# Reshaping a nanobody against a small bacterial domain

The target is a bacterial gamma-butyrobetaine hydroxylase-like N-terminal domain-containing protein. Its site consists of a strand near the N-terminus, together with neighbouring strands and loops.

Target sequence: MNEKAAIPREVTRANEHDIKIIWGDNHESVFIARELRLRCQCAQCVEEMTGRKLLDPSTVPLDVKPDEIKLVGRYAIQIWWSDGHSSGIFPFVFLRKLDAEMKKLESQKFEI

Starting nanobody (VHH): EVQLVESGGGLVQPGRSLTLSCAASGFVFIILGPGWYRQAPGKQRELVAAIDIDGTKYADSVKGRFTISRDNAKNSIYLQMNSLRPEDTALYYCARLPPSGGDDGTDVWGQGTQVTVSS

Predicted starting complex, target first:
Amino acid sequence: MNEKAAIPREVTRANEHDIKIIWGDNHESVFIARELRLRCQCAQCVEEMTGRKLLDPSTVPLDVKPDEIKLVGRYAIQIWWSDGHSSGIFPFVFLRKLDAEMKKLESQKFEI
Amino acid sequence: EVQLVESGGGLVQPGRSLTLSCAASGFVFIILGPGWYRQAPGKQRELVAAIDIDGTKYADSVKGRFTISRDNAKNSIYLQMNSLRPEDTALYYCARLPPSGGDDGTDVWGQGTQVTVSS
């Protein structure tokens, strides 16, 4: 991943739920809202010492969406979710890696 | 739906200053890629100033006189125009284009604001 790959050019809503980011290398990511919510890295969702997932997926509504999105410094976004969760900060480096991982998984599902 | 709306144009005398504003709605954030363009009657649209990953860029004809800036909290882009000349007379557009200037159908343009510099 080159140094421009995690620099955001713009952040928009792709639809009522999902978030689109255009990156400095002009790659485009679309993050499905519920998938992103399930990947929250805050202390309520992930145990800091072990990385163990604390968030129970069954507690996250199927129609969860970002109610509000704010920029944190130059390095992250913070999302206020419609399920009331707001402590999640998503660094752009994390989001770019997540996009690459999700696209890799999608390309591999026909190999099984 | 994303939208760019310009304001601040008008009629001014040579040597005076004017500030153009561009409000970006529908974007959560617009950080890199926005710019100001202008088109004088009978001329092609030209870049005036832009904010991009390698820094700010200016047309040679405006360097030292014009300054582009961005306010993240207001999601707005500004063009400060000093020492205005009659040849700066044009319709000024706020726009976001691909970084290499190619037209791939993802351009977002404002409606334009007229700047007229005349004695």

Numbering runs sequentially along each chain, without an antibody scheme. The binder's CDR1 loop forms backbone hydrogen bonds with target Arg9 and Val11, while CDR2 and CDR3 add packing and salt bridges. All structures and binding effects here are computed, and none is measured. Each variant is built on the template, meaning the best design so far.

## The CDR3 contacts and the CDR1 backbone

The first variant combines R96D and P99Q. Binder Arg96 forms a salt bridge with target Glu10, and binder Pro99 rests against target Arg9 and Asn26. Predicted binding deteriorates versus the starting template, and no reliable pose emerges. An aspartate facing Glu10 probably turns attraction into repulsion, though losing the rigid proline may also matter.

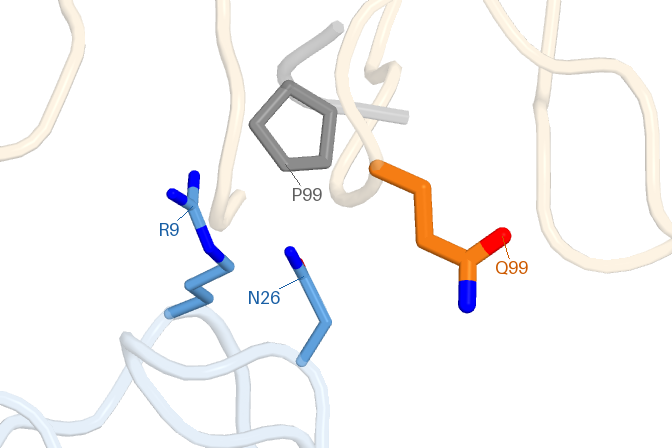
P99Q laid onto the earlier pose beside target Arg9 and Asn26, with the old side chain gray, the new one orange and target residues blue. Only one of the repeated predictions is pictured each time, with dashes for its possible hydrogen bonds; the description keeps to bonds found in a majority of the models.

I31Y and L32Q alter two binder residues whose backbones hydrogen-bond to target Arg9; the isoleucine also touches target Pro8, and the leucine lies against Arg9. Predicted binding moves sharply downward, leaving the binder's placement uncertain. A bulky ring and a polar amide may disturb the packing around those backbone bonds.

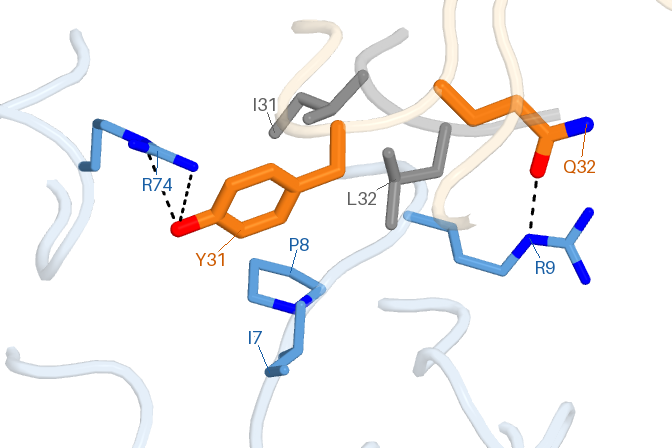
I31Y and L32Q with target Ile7, Pro8, Arg9 and Arg74.

Next come F29L and G33R. Binder Phe29 contacts target Val11, Ile69, Lys70 and Leu71, while binder Gly33 only grazes target Arg9. With the template as baseline, the pair greatly lowers predicted affinity. No dependable pose results. Arginine in place of glycine could crowd the loop or repel Arg9, but this variant cannot separate the swaps.

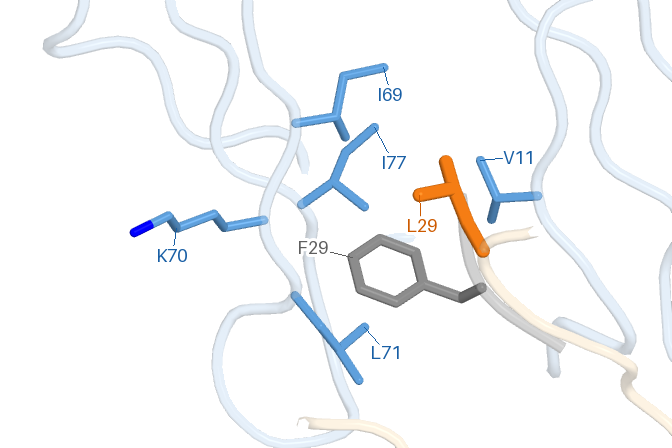
F29L laid onto the earlier pose among target Val11, Ile69, Lys70, Leu71 and Ile77.

F29L is then paired with I30L, at a binder position that brushes target Arg9 and Glu10. Predicted binding improves, and both swaps enter the template. Binder Leu29 keeps the backbone bond to target Val11 and packs against Val11 and Leu71, while binder Leu30 stays peripheral. These contacts do not explain the gain, but the result casts suspicion on G33R in the previous variant.

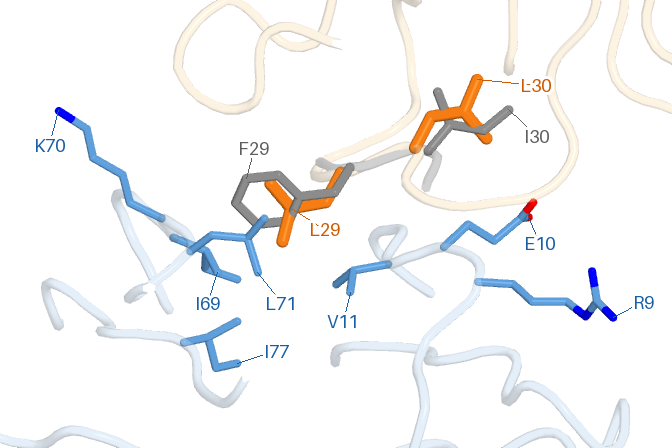
F29L and I30L with target Arg9, Glu10, Val11, Ile69, Lys70 and Leu71.

## Side-chain packing in CDR1 and CDR2

L29I and L32F replace the leucine touching target Val11 and Leu71 and the leucine lying on target Arg9. The predicted direction for binding is steeply downward. Binder Ile29 adds contacts with target Ile69 and Lys70, and binder Phe32 reaches target Ile7. However, the pose shifts: binder Val28 loses its backbone bond and packing with target Val11, and binder Phe27 leaves target Glu10. The new packing seems to come at the cost of CDR1's alignment.

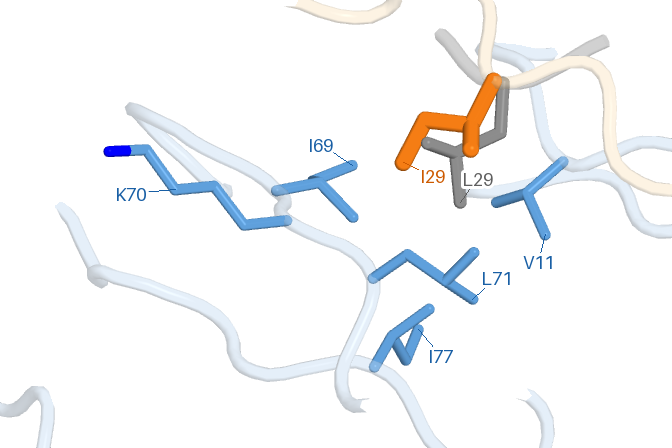
L29I with target Val11, Ile69, Lys70, Leu71 and Ile77.

In CDR2, I53L changes a residue nestled against target Lys4, Ile7 and Gly24. Relative to the template, it lowers modelled affinity substantially. The leucine keeps those neighbours, yet binder Val28 again parts from target Val11, and binder Phe27 trades target Glu10 for Arg13, Glu68 and Ile69. Moving one methyl branch may be enough to unsettle the adjacent loop.

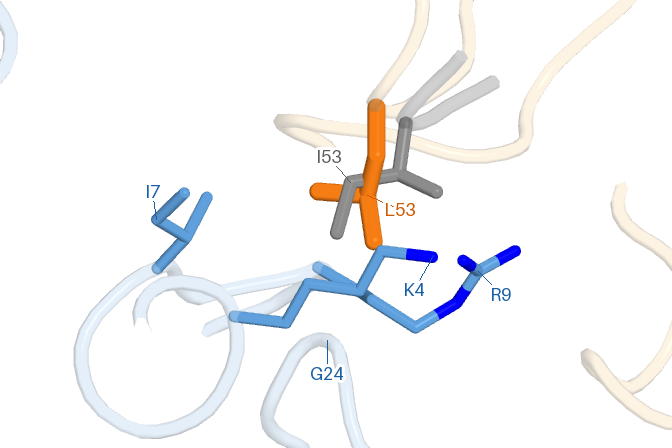
I53L with target Lys4, Ile7, Arg9 and Gly24.

L29V and P99S shorten the leucine against target Val11 and Leu71 and replace the proline against target Arg9 and Asn26. Computed binding deteriorates markedly versus the template. Binder Val29 retains its backbone bond but packs only against target Ile69, and the serine hardly reaches the target. The pose shifts, again separating binder Val28 from target Val11. Branching next to the backbone may suit position 29 poorly, although neither valine nor isoleucine is tested alone.

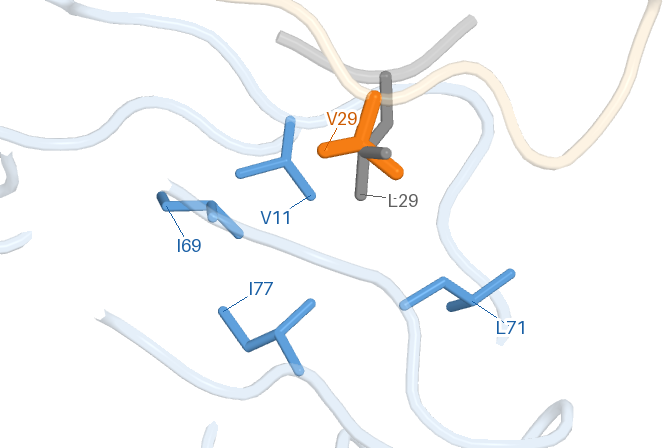
L29V with target Val11, Ile69, Leu71 and Ile77.

I53F puts an aromatic ring where isoleucine meets target Lys4, Ile7 and Gly24. Expected binding heads far downward, and the complex has no convincing pose. Since leucine also fares badly, this spot appears to select for isoleucine's shape as well as its hydrophobicity.

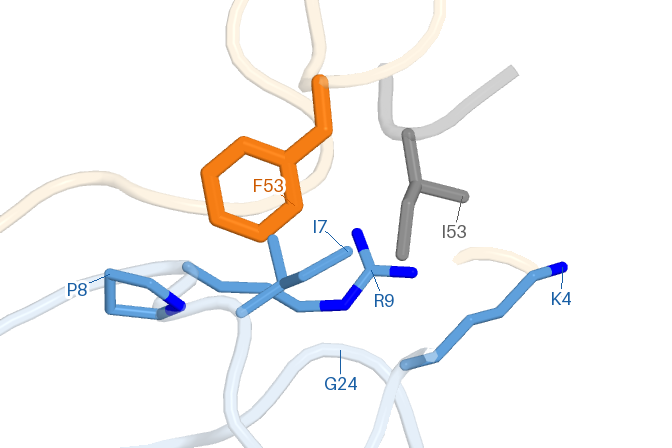
I53F laid onto the earlier pose near target Lys4, Ile7, Pro8, Arg9 and Gly24.

L29H and I53K introduce polar groups at two packing positions, the first against target Val11 and Leu71, the second against target Lys4, Ile7 and Gly24. Compared with the template, they greatly reduce predicted affinity. The new contacts cannot be assigned reliably. Lysine near target Lys4 is a plausible source of repulsion, while the histidine's share is unknown.

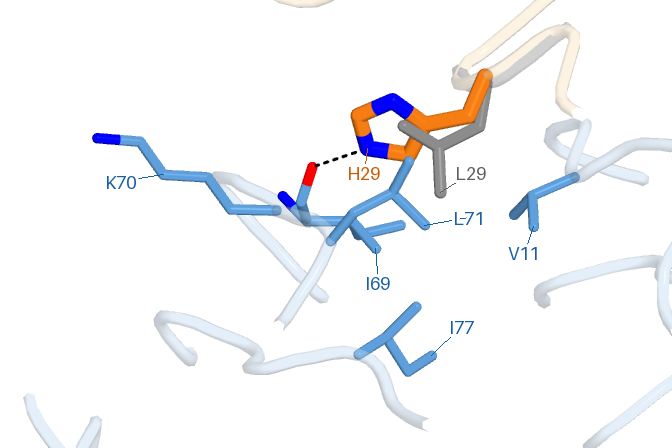
L29H with target Val11, Ile69, Lys70, Leu71 and Ile77.

L32F now appears alone, replacing the leucine that packs and pairs backbones with target Arg9. Modelled binding deteriorates severely versus the template, with no settled pose. The ring probably fits poorly beside the paired backbones, and it could account for much of the earlier loss alongside L29I.

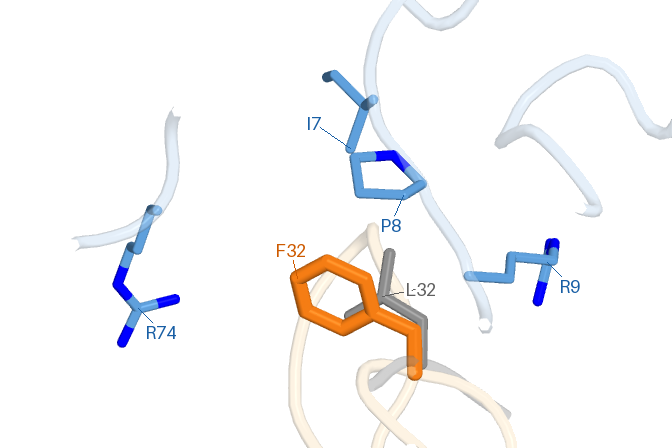
L32F with target Ile7, Pro8, Arg9 and Arg74.

## The CDR2 charges and the patch around target Leu71

D52Q substitutes a neutral amide for the aspartate that forms a salt bridge with target Arg9. The predicted effect on binding points strongly downward, and no trustworthy pose remains. Glutamine can still form hydrogen bonds, so the missing charge is the likely cause, perhaps compounded by extra length.

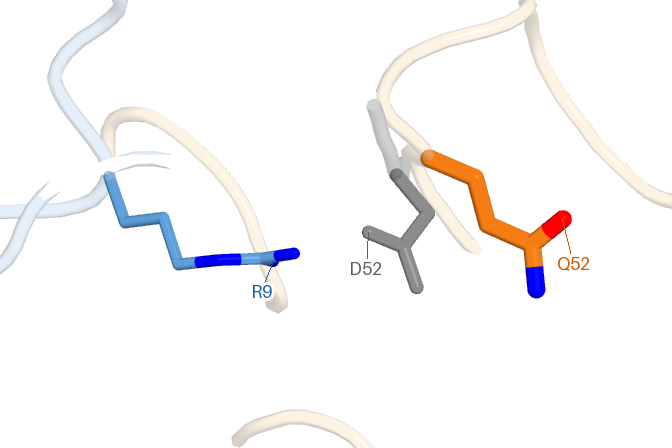
D52Q laid onto the earlier pose beside target Arg9.

L29Y places a phenol ring where leucine touches target Val11 and Leu71. Taking the template as baseline, it raises predicted affinity and is carried forward. Binder Tyr29 preserves the backbone bond to target Val11, lies against target Lys70 and Leu71, and adds a hydrogen bond to the Leu71 backbone. The gain plausibly comes from a ring that covers nonpolar surface while its hydroxyl finds a polar partner.

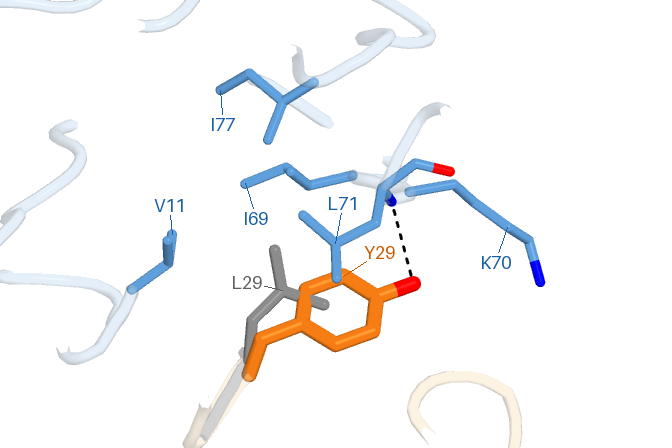
L29Y with target Val11, Ile69, Lys70, Leu71 and Ile77.

Y29L and D54E exchange that tyrosine, bonded to target Leu71, and lengthen the aspartate that pairs with target Lys4. Predicted binding deteriorates versus the new template. Binder Glu54 maintains the salt bridge, while binder Leu29 contacts target Val11, Ile69 and Leu71 without the extra hydrogen bond. Undoing the tyrosine's gain could explain the decline, so the effect of D54E stays unclear.

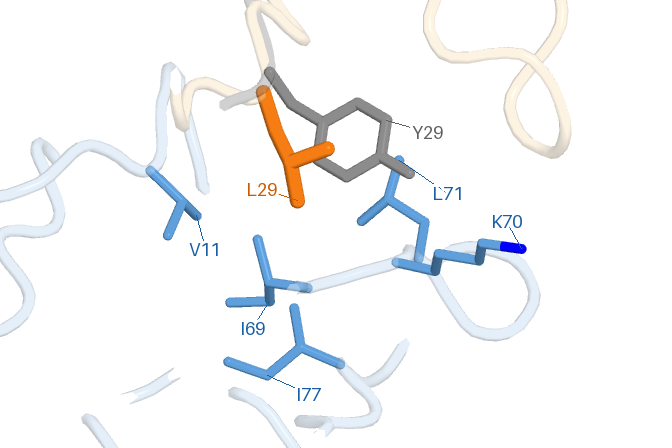
Y29L with target Val11, Ile69, Lys70, Leu71 and Ile77.

D52K and D54R reverse the charges that pair with target Arg9 and Lys4, respectively. Computed binding turns sharply downward. The nanobody adopts a different pose, with its Lys52 against target Glu106 and its Arg54 touching target Lys103 and making a backbone hydrogen bond with Glu106. Repulsion from the two basic target residues probably drives it off the original site.

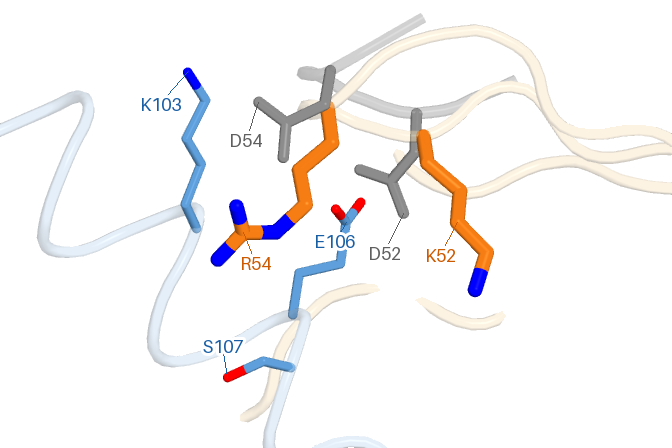
D52K and D54R, with the old binder laid onto the new pose, near target Lys103, Glu106 and Ser107.

## Along the target from Pro8 to Thr12

I31L comes together with P98V. In the template, binder Ile31 touches target Pro8 and Leu71 and pairs backbones with target Arg9, whereas binder Pro98 has no lasting target contact. Against that baseline, the pair raises modelled affinity, and both swaps join the template. The leucine keeps the Pro8 contact and backbone bond but gives up Leu71, and the valine makes no steady contact either. The contacts offer no explanation; a change in loop shape from either swap is possible.

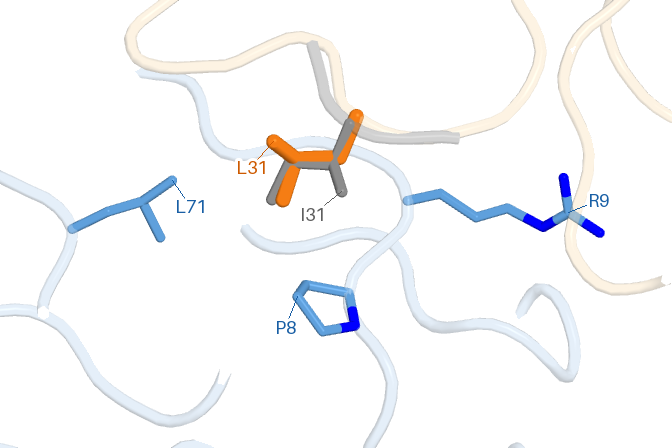
I31L with target Pro8, Arg9 and Leu71.

V28T and Y29L change both binder residues that pair backbones with target Val11. The valine also packs against target Val11, Thr12 and Ile69, and the tyrosine against target Lys70 and Leu71. Predicted binding deteriorates heavily versus the template, and the pose is unresolved. Beyond the cost of losing tyrosine, threonine may bury a hydroxyl where a methyl group fits better.

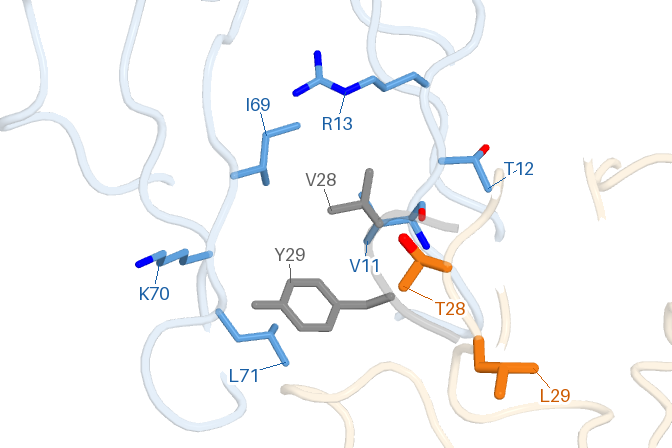
V28T and Y29L laid onto the earlier pose with target Val11, Thr12, Ile69, Lys70 and Leu71.

L30E and R96W replace the leucine that skims target Arg9 and Glu10 and the arginine that bridges to Glu10. The expected direction for binding is far downward, with no well-defined pose. Tryptophan cannot form the salt bridge, and glutamate brings a like charge near Glu10, so both may work against the same target residue.

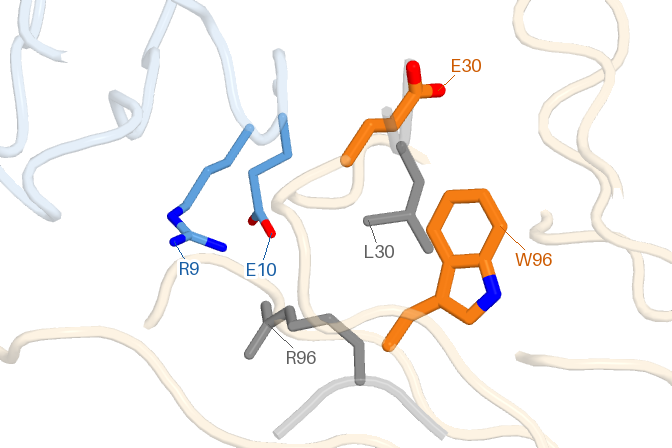
L30E and R96W laid onto the earlier pose beside target Arg9 and Glu10.

## The interface as a whole

The best design carries F29Y, I30L, I31L and P98V relative to the start. It is predicted to bind far better than the starting nanobody, and its interface is modelled with confidence.

Final sequence: EVQLVESGGGLVQPGRSLTLSCAASGFVYLLLGPGWYRQAPGKQRELVAAIDIDGTKYADSVKGRFTISRDNAKNSIYLQMNSLRPEDTALYYCARLVPSGGDDGTDVWGQGTQVTVSS

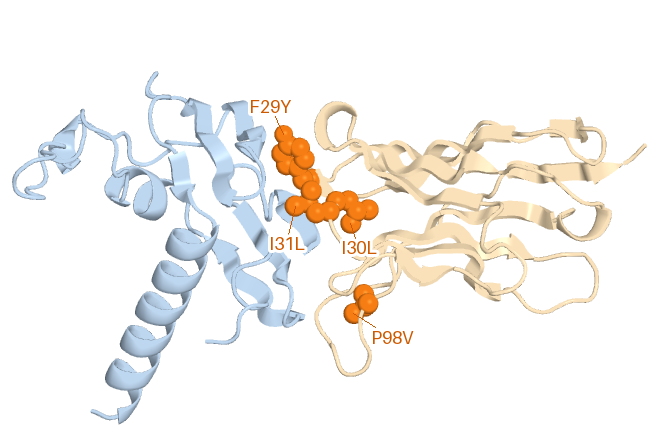
The whole final complex, with the target pale blue, the binder pale orange and side chains that differ from the start as orange spheres.

The predictions favor a binder whose CDR1 backbone stays paired with the target strand, with positions 28 and 29 bonded to target Val11 and positions 31 and 32 to target Arg9. Compact aliphatic side chains suit binder positions 28, 31 and 32, while binder Phe27 covers target Glu10 and Thr12. Tyrosine is preferred at binder position 29, where it both packs against target Leu71 and hydrogen-bonds to its backbone; this is the only gain traced to a single swap.

Around that core, the predictions favor isoleucine at binder position 53 and complementary charges: binder Asp52 opposite target Arg9, an acid at binder position 54 opposite target Lys4, and binder Arg96 opposite target Glu10. Binder Arg96 and Pro99 look worth keeping, although neither is changed alone. The changes to avoid, by these predictions, are neutralizing or reversing those charges, phenylalanine at binder position 32 or 53, probably arginine at 33, and any swap that gains side-chain contacts while pulling binder Val28 away from the target strand.